Mutating a helical minibinder against the flagellar rod protein FlgC

The surface this binder covered was a long helical face of FlgC, a flagellar basal body rod protein from Oceanospirillales, where greasy side chains lay among scattered charges. The effects on binding described here came from computation, as did the structures, and none was measured.

Target sequence: MSFQGLYALSSQSMFVQDVRINTVAGNLVNADVAASSENQVYQTQDVVLGPARVGTLFSASGSSALFGVMVNEIIRSDKPVNVRYQPDHPMADKDGRVFYPAIDRAEQMANMMSAARSFDTAVSLFSTGRQMQDRLIDLINL

Starting binder, 63 residues: DDDDDDDLAKKAMIRLVKGIKDLRKKKKKDDEDTKIIIEILLERIAKLAKLFPDFVDEFVKEL

Structure prediction before any mutation:
């Protein structure tokens, strides 16, 4: 893998993981927001990823396209809701029901930590690529 | 996909800062999950600031 390929992959991964981190953070912050009806419940956001060409890989045997992962879109998910009987709640409907997003908080937190680890890896690879490029430039100029 | 690497890093930093500001704005109470999330975002901001120190003044102002 060339330095340009490492740079392209690591910079694109930092962007993708940043979007994932913030999307999951938004979902977690809204997980406990009560609503008076199913239609008013917070809709979780899901990041849709797809392949994208980020460069060209050059080797002794030729060249090939280098593919990374990019954010194609962020969608609002249609999910079933959790219904709780809380007749004294300010958001309760006529039947005493309060509606909450159906979010697995442990799963969302695990997803956020996975994205943060991938972000850290991408930052480390970016830093390594920058250092190697700087060392090459220093050797040529000295 | 031919954008400057600094431009991508700047956009990532802006999103991380915005995420913290939104989290602080929307909470009624101190929430343990919110504190953990803000800490995760701050750690990523610090890593980016180390790579791109020229952005530090802009982001210190907002935090």
């Amino acid at each position: 893998m060339s330095f340009q390929g490492l740079y392209a992959l690591s910079s694109q991964s930092m962007f993708v993981q940043d979007v994932r981190i913030n999307t999951v953070a938004g979902n977690l912050v809204n997980a406990d927001v009560a609503a008076s009806s199913e239609n008013q419940v917070y809709q979780t956001q899901d990041v849709v990823l797809g392949p994208a060409r980020v460069g060209t890989l050059f080797s002794a045997s030729g060249s090939s396209a280098l593919f990374g992962v990019m954010v194609n879109e962020i969608i609002r998910s249609d999910k079933p809701v959790n219904v709780r009987y809380q007749p004294d709640h300010p958001m309760a409907d006529k039947d005493g029901r309060v509606f909450y997003p159906a979010i697995d908080r442990a799963e969302q937190m695990a997803n956020m930590m996975s994205a943060a680890r991938s972000f850290d890896t991408a930052v480390s690879l970016f830093s390594t690529g920058r250092q190697m490029q700087d060392r090459l430039i220093d050797l040529i100029n000295l | 996909d031919d954008d400057d690497d600094d431009d991508l890093a700047k956009k990532a930093m802006i999103r991380l800062v915005k995420g913290i500001k939104d989290l602080r704005k929307k909470k009624k109470k101190d929430d343990e999950d919110t504190k953990i999330i803000i800490e995760i975002l701050l750690e990523r901001i610090a890593k980016l600031a180390k790579l791109f120190p020229d952005f530090v003044d802009e982001f210190v102002k907002e935090l």

The binder's first helix ran past target S11, F15 and D18, and its second reached from target R105 across M112, F119 and D120 to F126. Each mutant was compared with the template, meaning the best design up to then.

With L to R at position 16, the binder was predicted to bind far less readily. Binder L16 had rested against target D18 from the first helix. Arginine might seem a natural partner for that acid, but the mutant had no reliable pose, so no new contacts could be read.

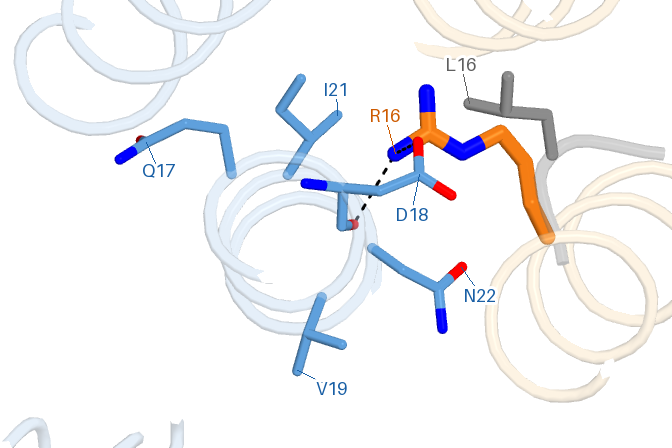
L to R at position 16 near target D18, I21 and N22, with the old side chain gray, the new one orange and target residues blue. Each close-up shows one of several predicted models, with close polar atoms joined by dashes; the description keeps to bonds found in a majority of the models.

Two mutations came together in the second helix, R to K at position 44 and K to L at position 47, and predicted binding declined steeply. Binder R44 had lain against target I21, A116 and F119 and formed a salt bridge with D120, which binder K47 also touched. Lysine lacks arginine's broad hydrogen-bonding tip and leucine offers an acid nothing, but without a trustworthy pose neither could be singled out.

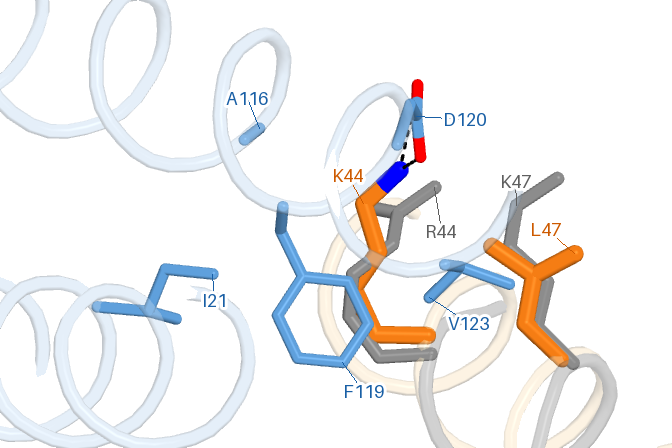
R to K at position 44 and K to L at position 47, near target F119, D120 and V123.

Putting R to D at position 44 into the template brought a large predicted loss of binding, again without a dependable pose. Aspartate is probably too short to cover target F119, and it would replace the salt bridge to D120 with a like charge.

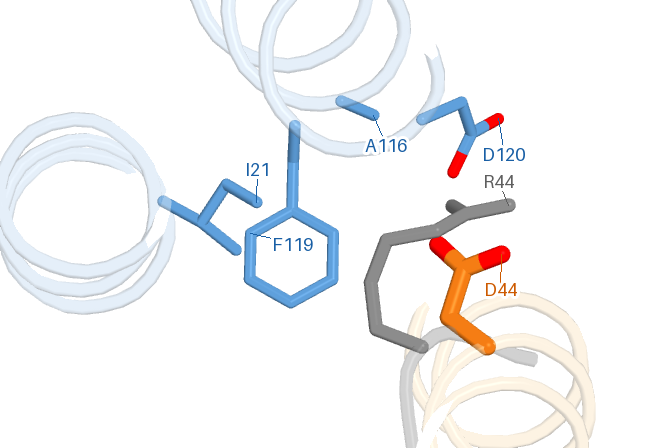
R to D at position 44, laid onto the template's pose, near target I21, A116, F119 and D120.

Carrying A to M at position 12 and L to P at position 23, the binder was expected to bind much less readily. In its first helix, A12 had touched target D18 and L23 had touched V29. No convincing complex emerged. Methionine may have crowded the interface or proline may have disrupted the helix.

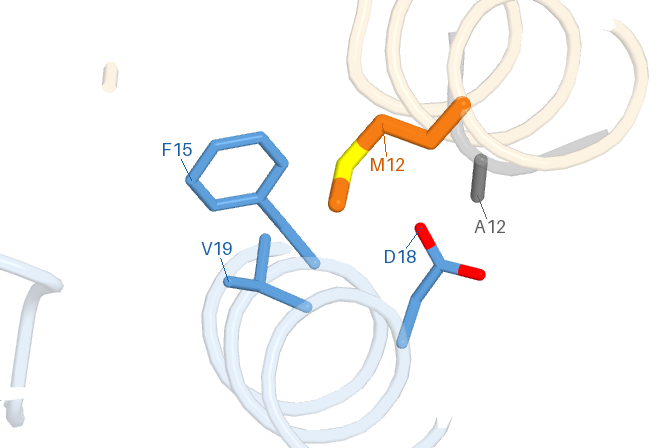
A to M at position 12, laid onto the template's pose, near target F15, D18 and V19.

The next mutation was K to P at position 61, and the computed outcome was an improvement. This site, near the end of the binder's third helix, made no lasting target contact with either residue, so the contacts did not explain the gain. The mutant became the template.

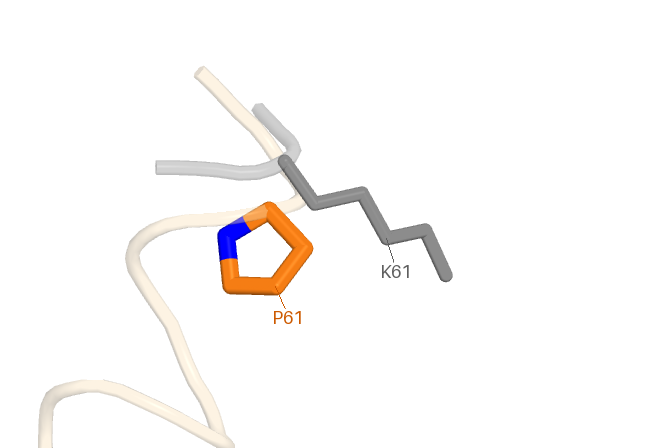
K to P at position 61, with no target residue close enough to draw.

Taking on K to Q at position 47 cost the binder some predicted binding. Lysine had packed against target D120, whereas glutamine hydrogen-bonded to it. Losing a positive charge beside the acid may have outweighed the new bond, and the template kept its lysine.

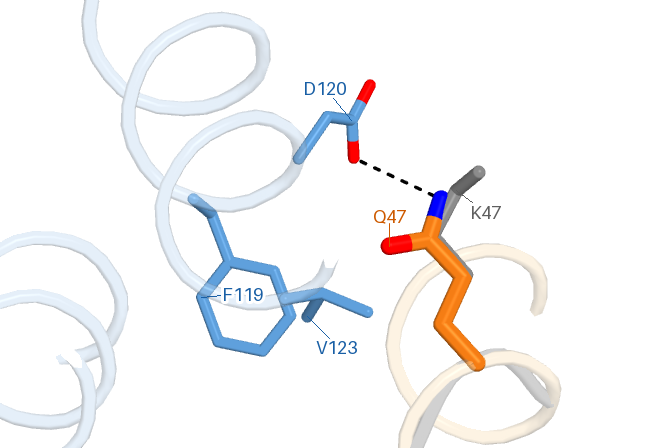
K to Q at position 47, near target F119, D120 and V123.

With A to V at position 12, the binder was modelled to bind more readily. Alanine had reached only target D18, while valine also met M14, F15 and F119, suggesting that a compact branched side chain filled a greasy hollow. Elsewhere, binder D2 gained contacts with target Y7 and Q133, and binder A9 with F126. Binder R15 lost target V19 and N22, and binder L16 eased away from D18. This became the template.

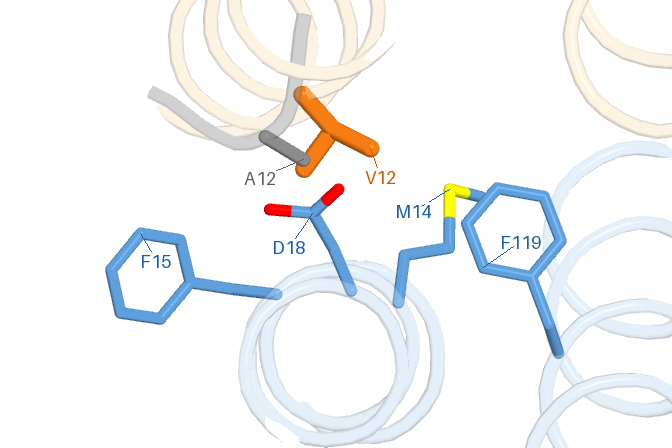
A to V at position 12, near target M14, F15, D18 and F119.

A to V at position 9 was combined with K to Q at position 47, and predicted binding improved. Binder V9 kept alanine's contact with target F126 and added S11 and M14, while Q47 again hydrogen-bonded to D120. Extra packing was a plausible explanation, given glutamine's earlier showing, but V9 was never tried alone and the template had since changed. Both mutations were carried forward.

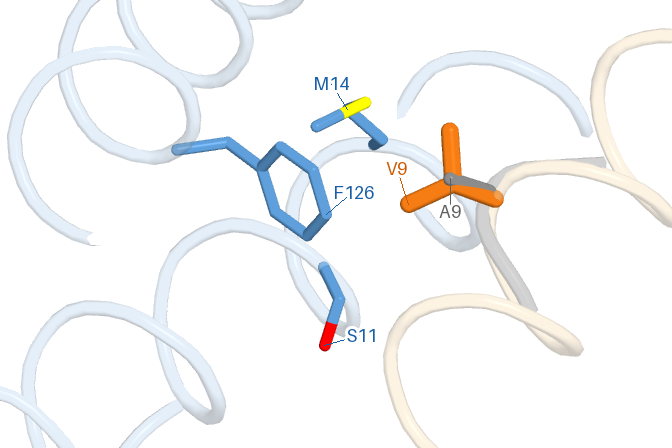
A to V at position 9, near target S11, M14 and F126.

The result of L to A at position 51 was a severe loss of computed binding. At the end of the binder's second helix, leucine had lain against target F126 and S127, with a backbone hydrogen bond to R130. The mutant found no reliable pose. Since alanine retains the backbone, the missing hydrophobic bulk was the likelier cause.

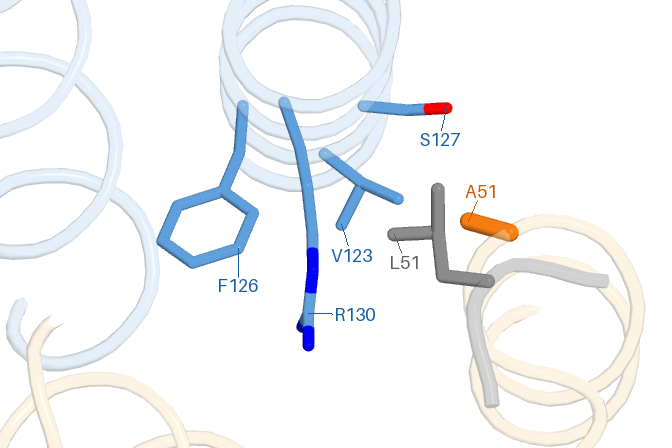
L to A at position 51, near target V123, F126, S127 and R130.

Given L to K at position 16, the binder was predicted to bind far less readily. Leucine had only grazed target D18 and F119, whereas lysine packed against both and formed a salt bridge with D18. Despite gains elsewhere, binder V9 lost target S11 and M14, and binder R15 lost F15. The new charge pair apparently did not pay for the disturbed packing.

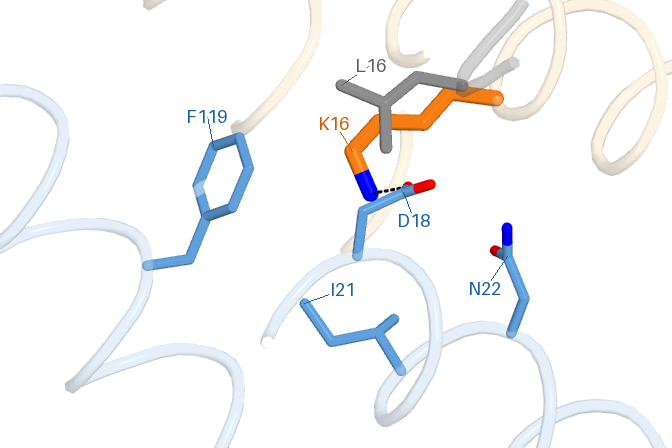
L to K at position 16, near target D18, I21, N22 and F119.

Another mutant paired I to Y at position 40 with R to Y at position 44, and predicted binding fell sharply. Binder Y40 kept isoleucine's contacts with target M112 and M113 and added I21 and A116. Binder Y44 packed against target I21, A116 and F119 and hydrogen-bonded to the backbone of A115 and A116, but the D120 salt bridge was gone. That loss or the bulk of the rings could have been responsible.

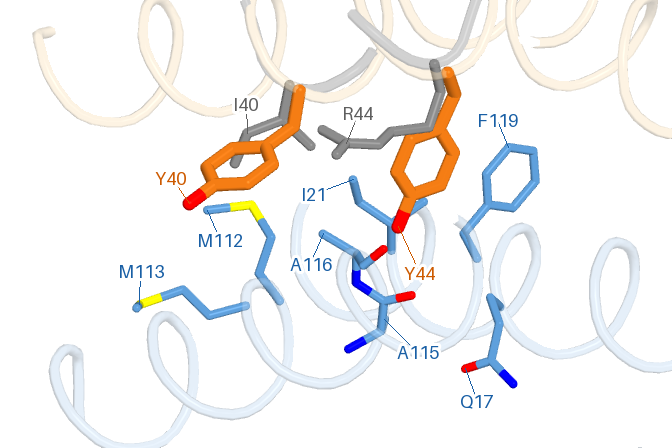
I to Y at position 40 and R to Y at position 44, near target I21, M112, A116 and F119.

Introducing D to E at position 4 made essentially no difference to modelled binding. Neither acid, early in the binder's first helix, held a contact with the target, and the template stayed as it was.

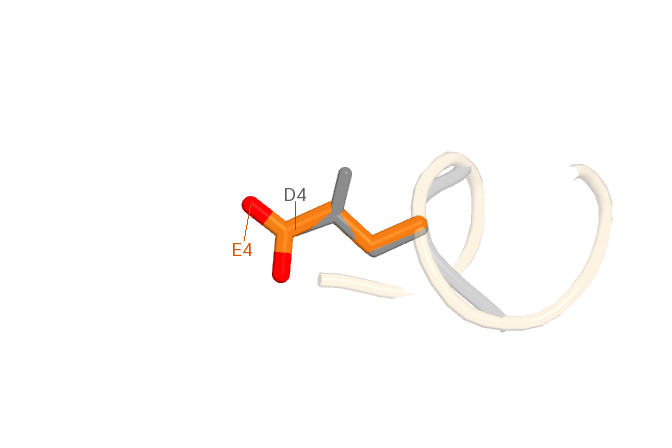
D to E at position 4, with no target residue close enough to draw.

With D to P at position 1, the binder was expected to bind about as before. Aspartate at this free end had no stable partner and proline merely brushed target Q4. It was not kept.

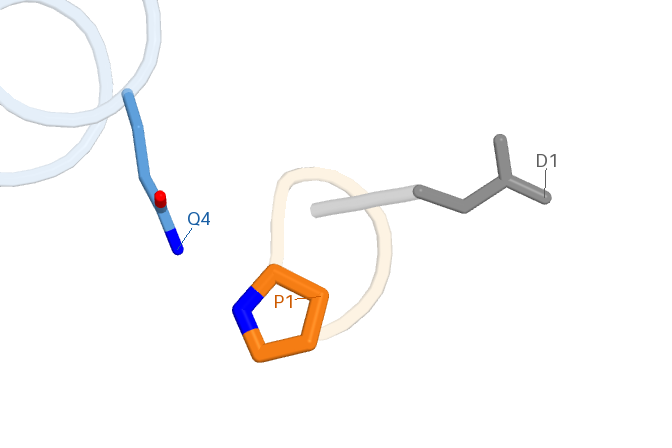
D to P at position 1, with the template laid onto the new pose, near target Q4.

For K to G at position 27, the predicted outcome was little change. Neither residue in this binder loop engaged the target, although binder D33 picked up target M109. The lysine stayed.

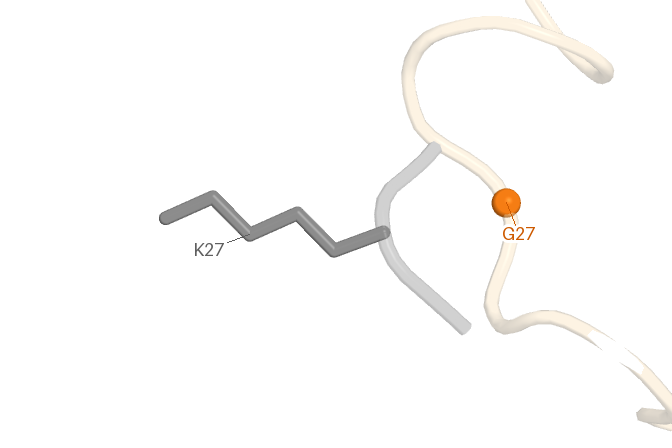
K to G at position 27, with the template laid onto the new pose and no target residue close enough to draw.

Making Q to H at position 47 led to a large loss of predicted binding. Histidine packed against target D120 and V123 but gave up glutamine's hydrogen bond to D120. Binder L51 gained target V123, while binder R15 lost F15. A stiff ring may have suited this spot less than a flexible polar chain.

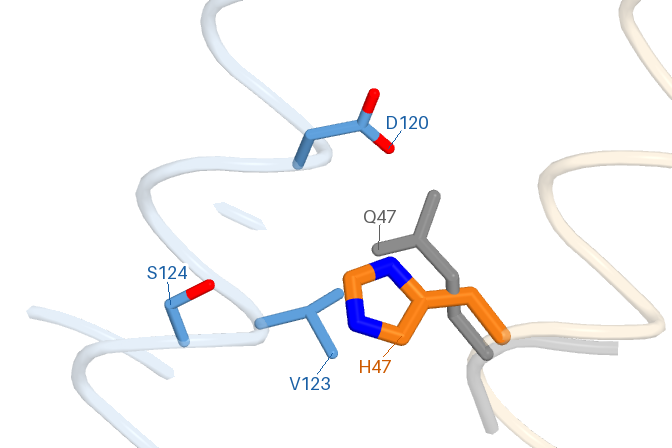
Q to H at position 47, near target D120, V123 and S124.

Bearing D to E at position 6 and L to A at position 16, the binder was computed to bind much less readily. Binder D6 had hydrogen-bonded to target Y7 and formed a salt bridge with R130. Glutamate did neither, and alanine lost leucine's light touch on target D18 and F119. Binder V9 and R15 also shed packing, and binder E43 came close to the like charge of target D120. Either mutation could have unsettled the first helix.

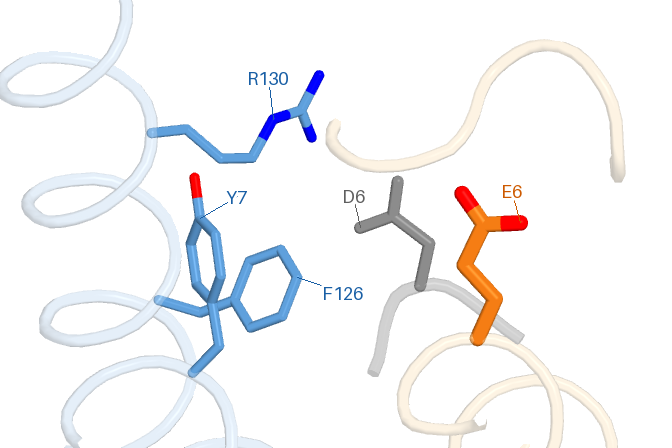
D to E at position 6, near target Y7, F126 and R130.

The mutation G to L at position 19 left predicted binding roughly unchanged. Glycine, in the binder's first helix, had no persistent contact, whereas leucine lay against target N22 and A25. Binder L16 also settled onto target F119, and binder D33 onto M109. The added contact brought no clear benefit and the mutation was not kept.

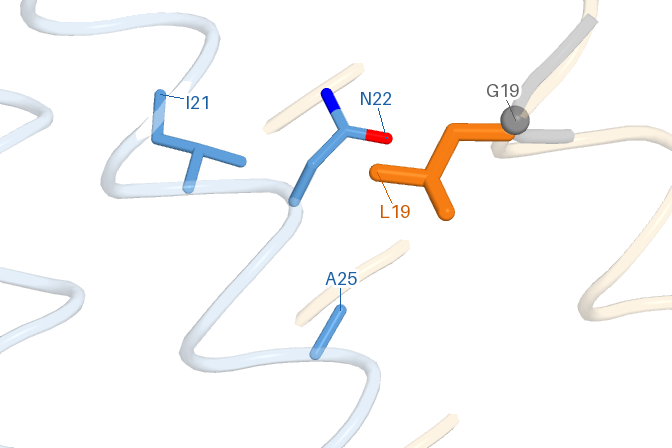
G to L at position 19, near target I21, N22 and A25.

The best design overall carried A to V at positions 9 and 12, K to Q at position 47 and K to P at position 61. Its predicted binding was far better than the starting binder's, with a confidently modelled interface.

Final sequence: DDDDDDDLVKKVMIRLVKGIKDLRKKKKKDDEDTKIIIEILLERIAQLAKLFPDFVDEFVPEL

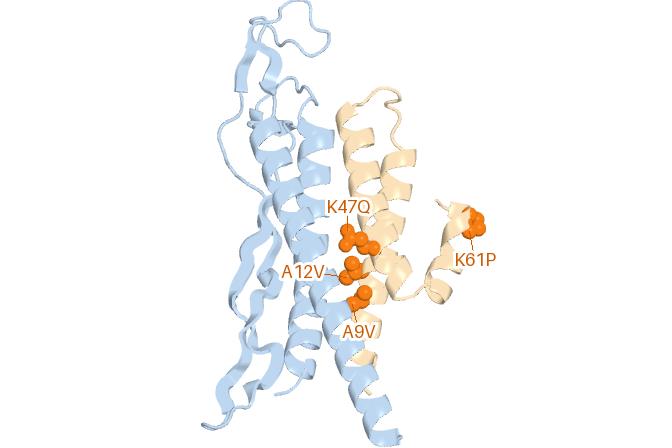
The final complex, with the target pale blue, the binder pale orange and side chains differing from the start as orange spheres.

The predictions favored compact hydrophobic side chains against the target's M14, F15, F119 and F126. Valine at binder position 12 and leucine at 51 had the clearest support, with valine at 9 supported as part of a pair. Binder I36, I37, I40, L48 and F52 extended that packing from target M109 to F126, though none was tested alone.

Around this core, the favored design matched the target's charges: binder D6 with R130, R15 with D18, D33 with R105 and R44 with D120. Every mutant that replaced R44 fared far worse. Position 47 suited a flexible polar residue beside target D120, with lysine ahead of glutamine in the only direct comparison. Proline at 61 was favored for reasons the interface did not reveal.

The predictions argued against a positive charge at binder position 16, an acid at 44, histidine at 47 and trimming leucine 51 to alanine, while the mutations tried at 1, 4, 19 and 27 mattered little. An added salt bridge or broader contact did not by itself improve predicted binding, so the safer choice was to fill the greasy patch while preserving the charge pairs already there.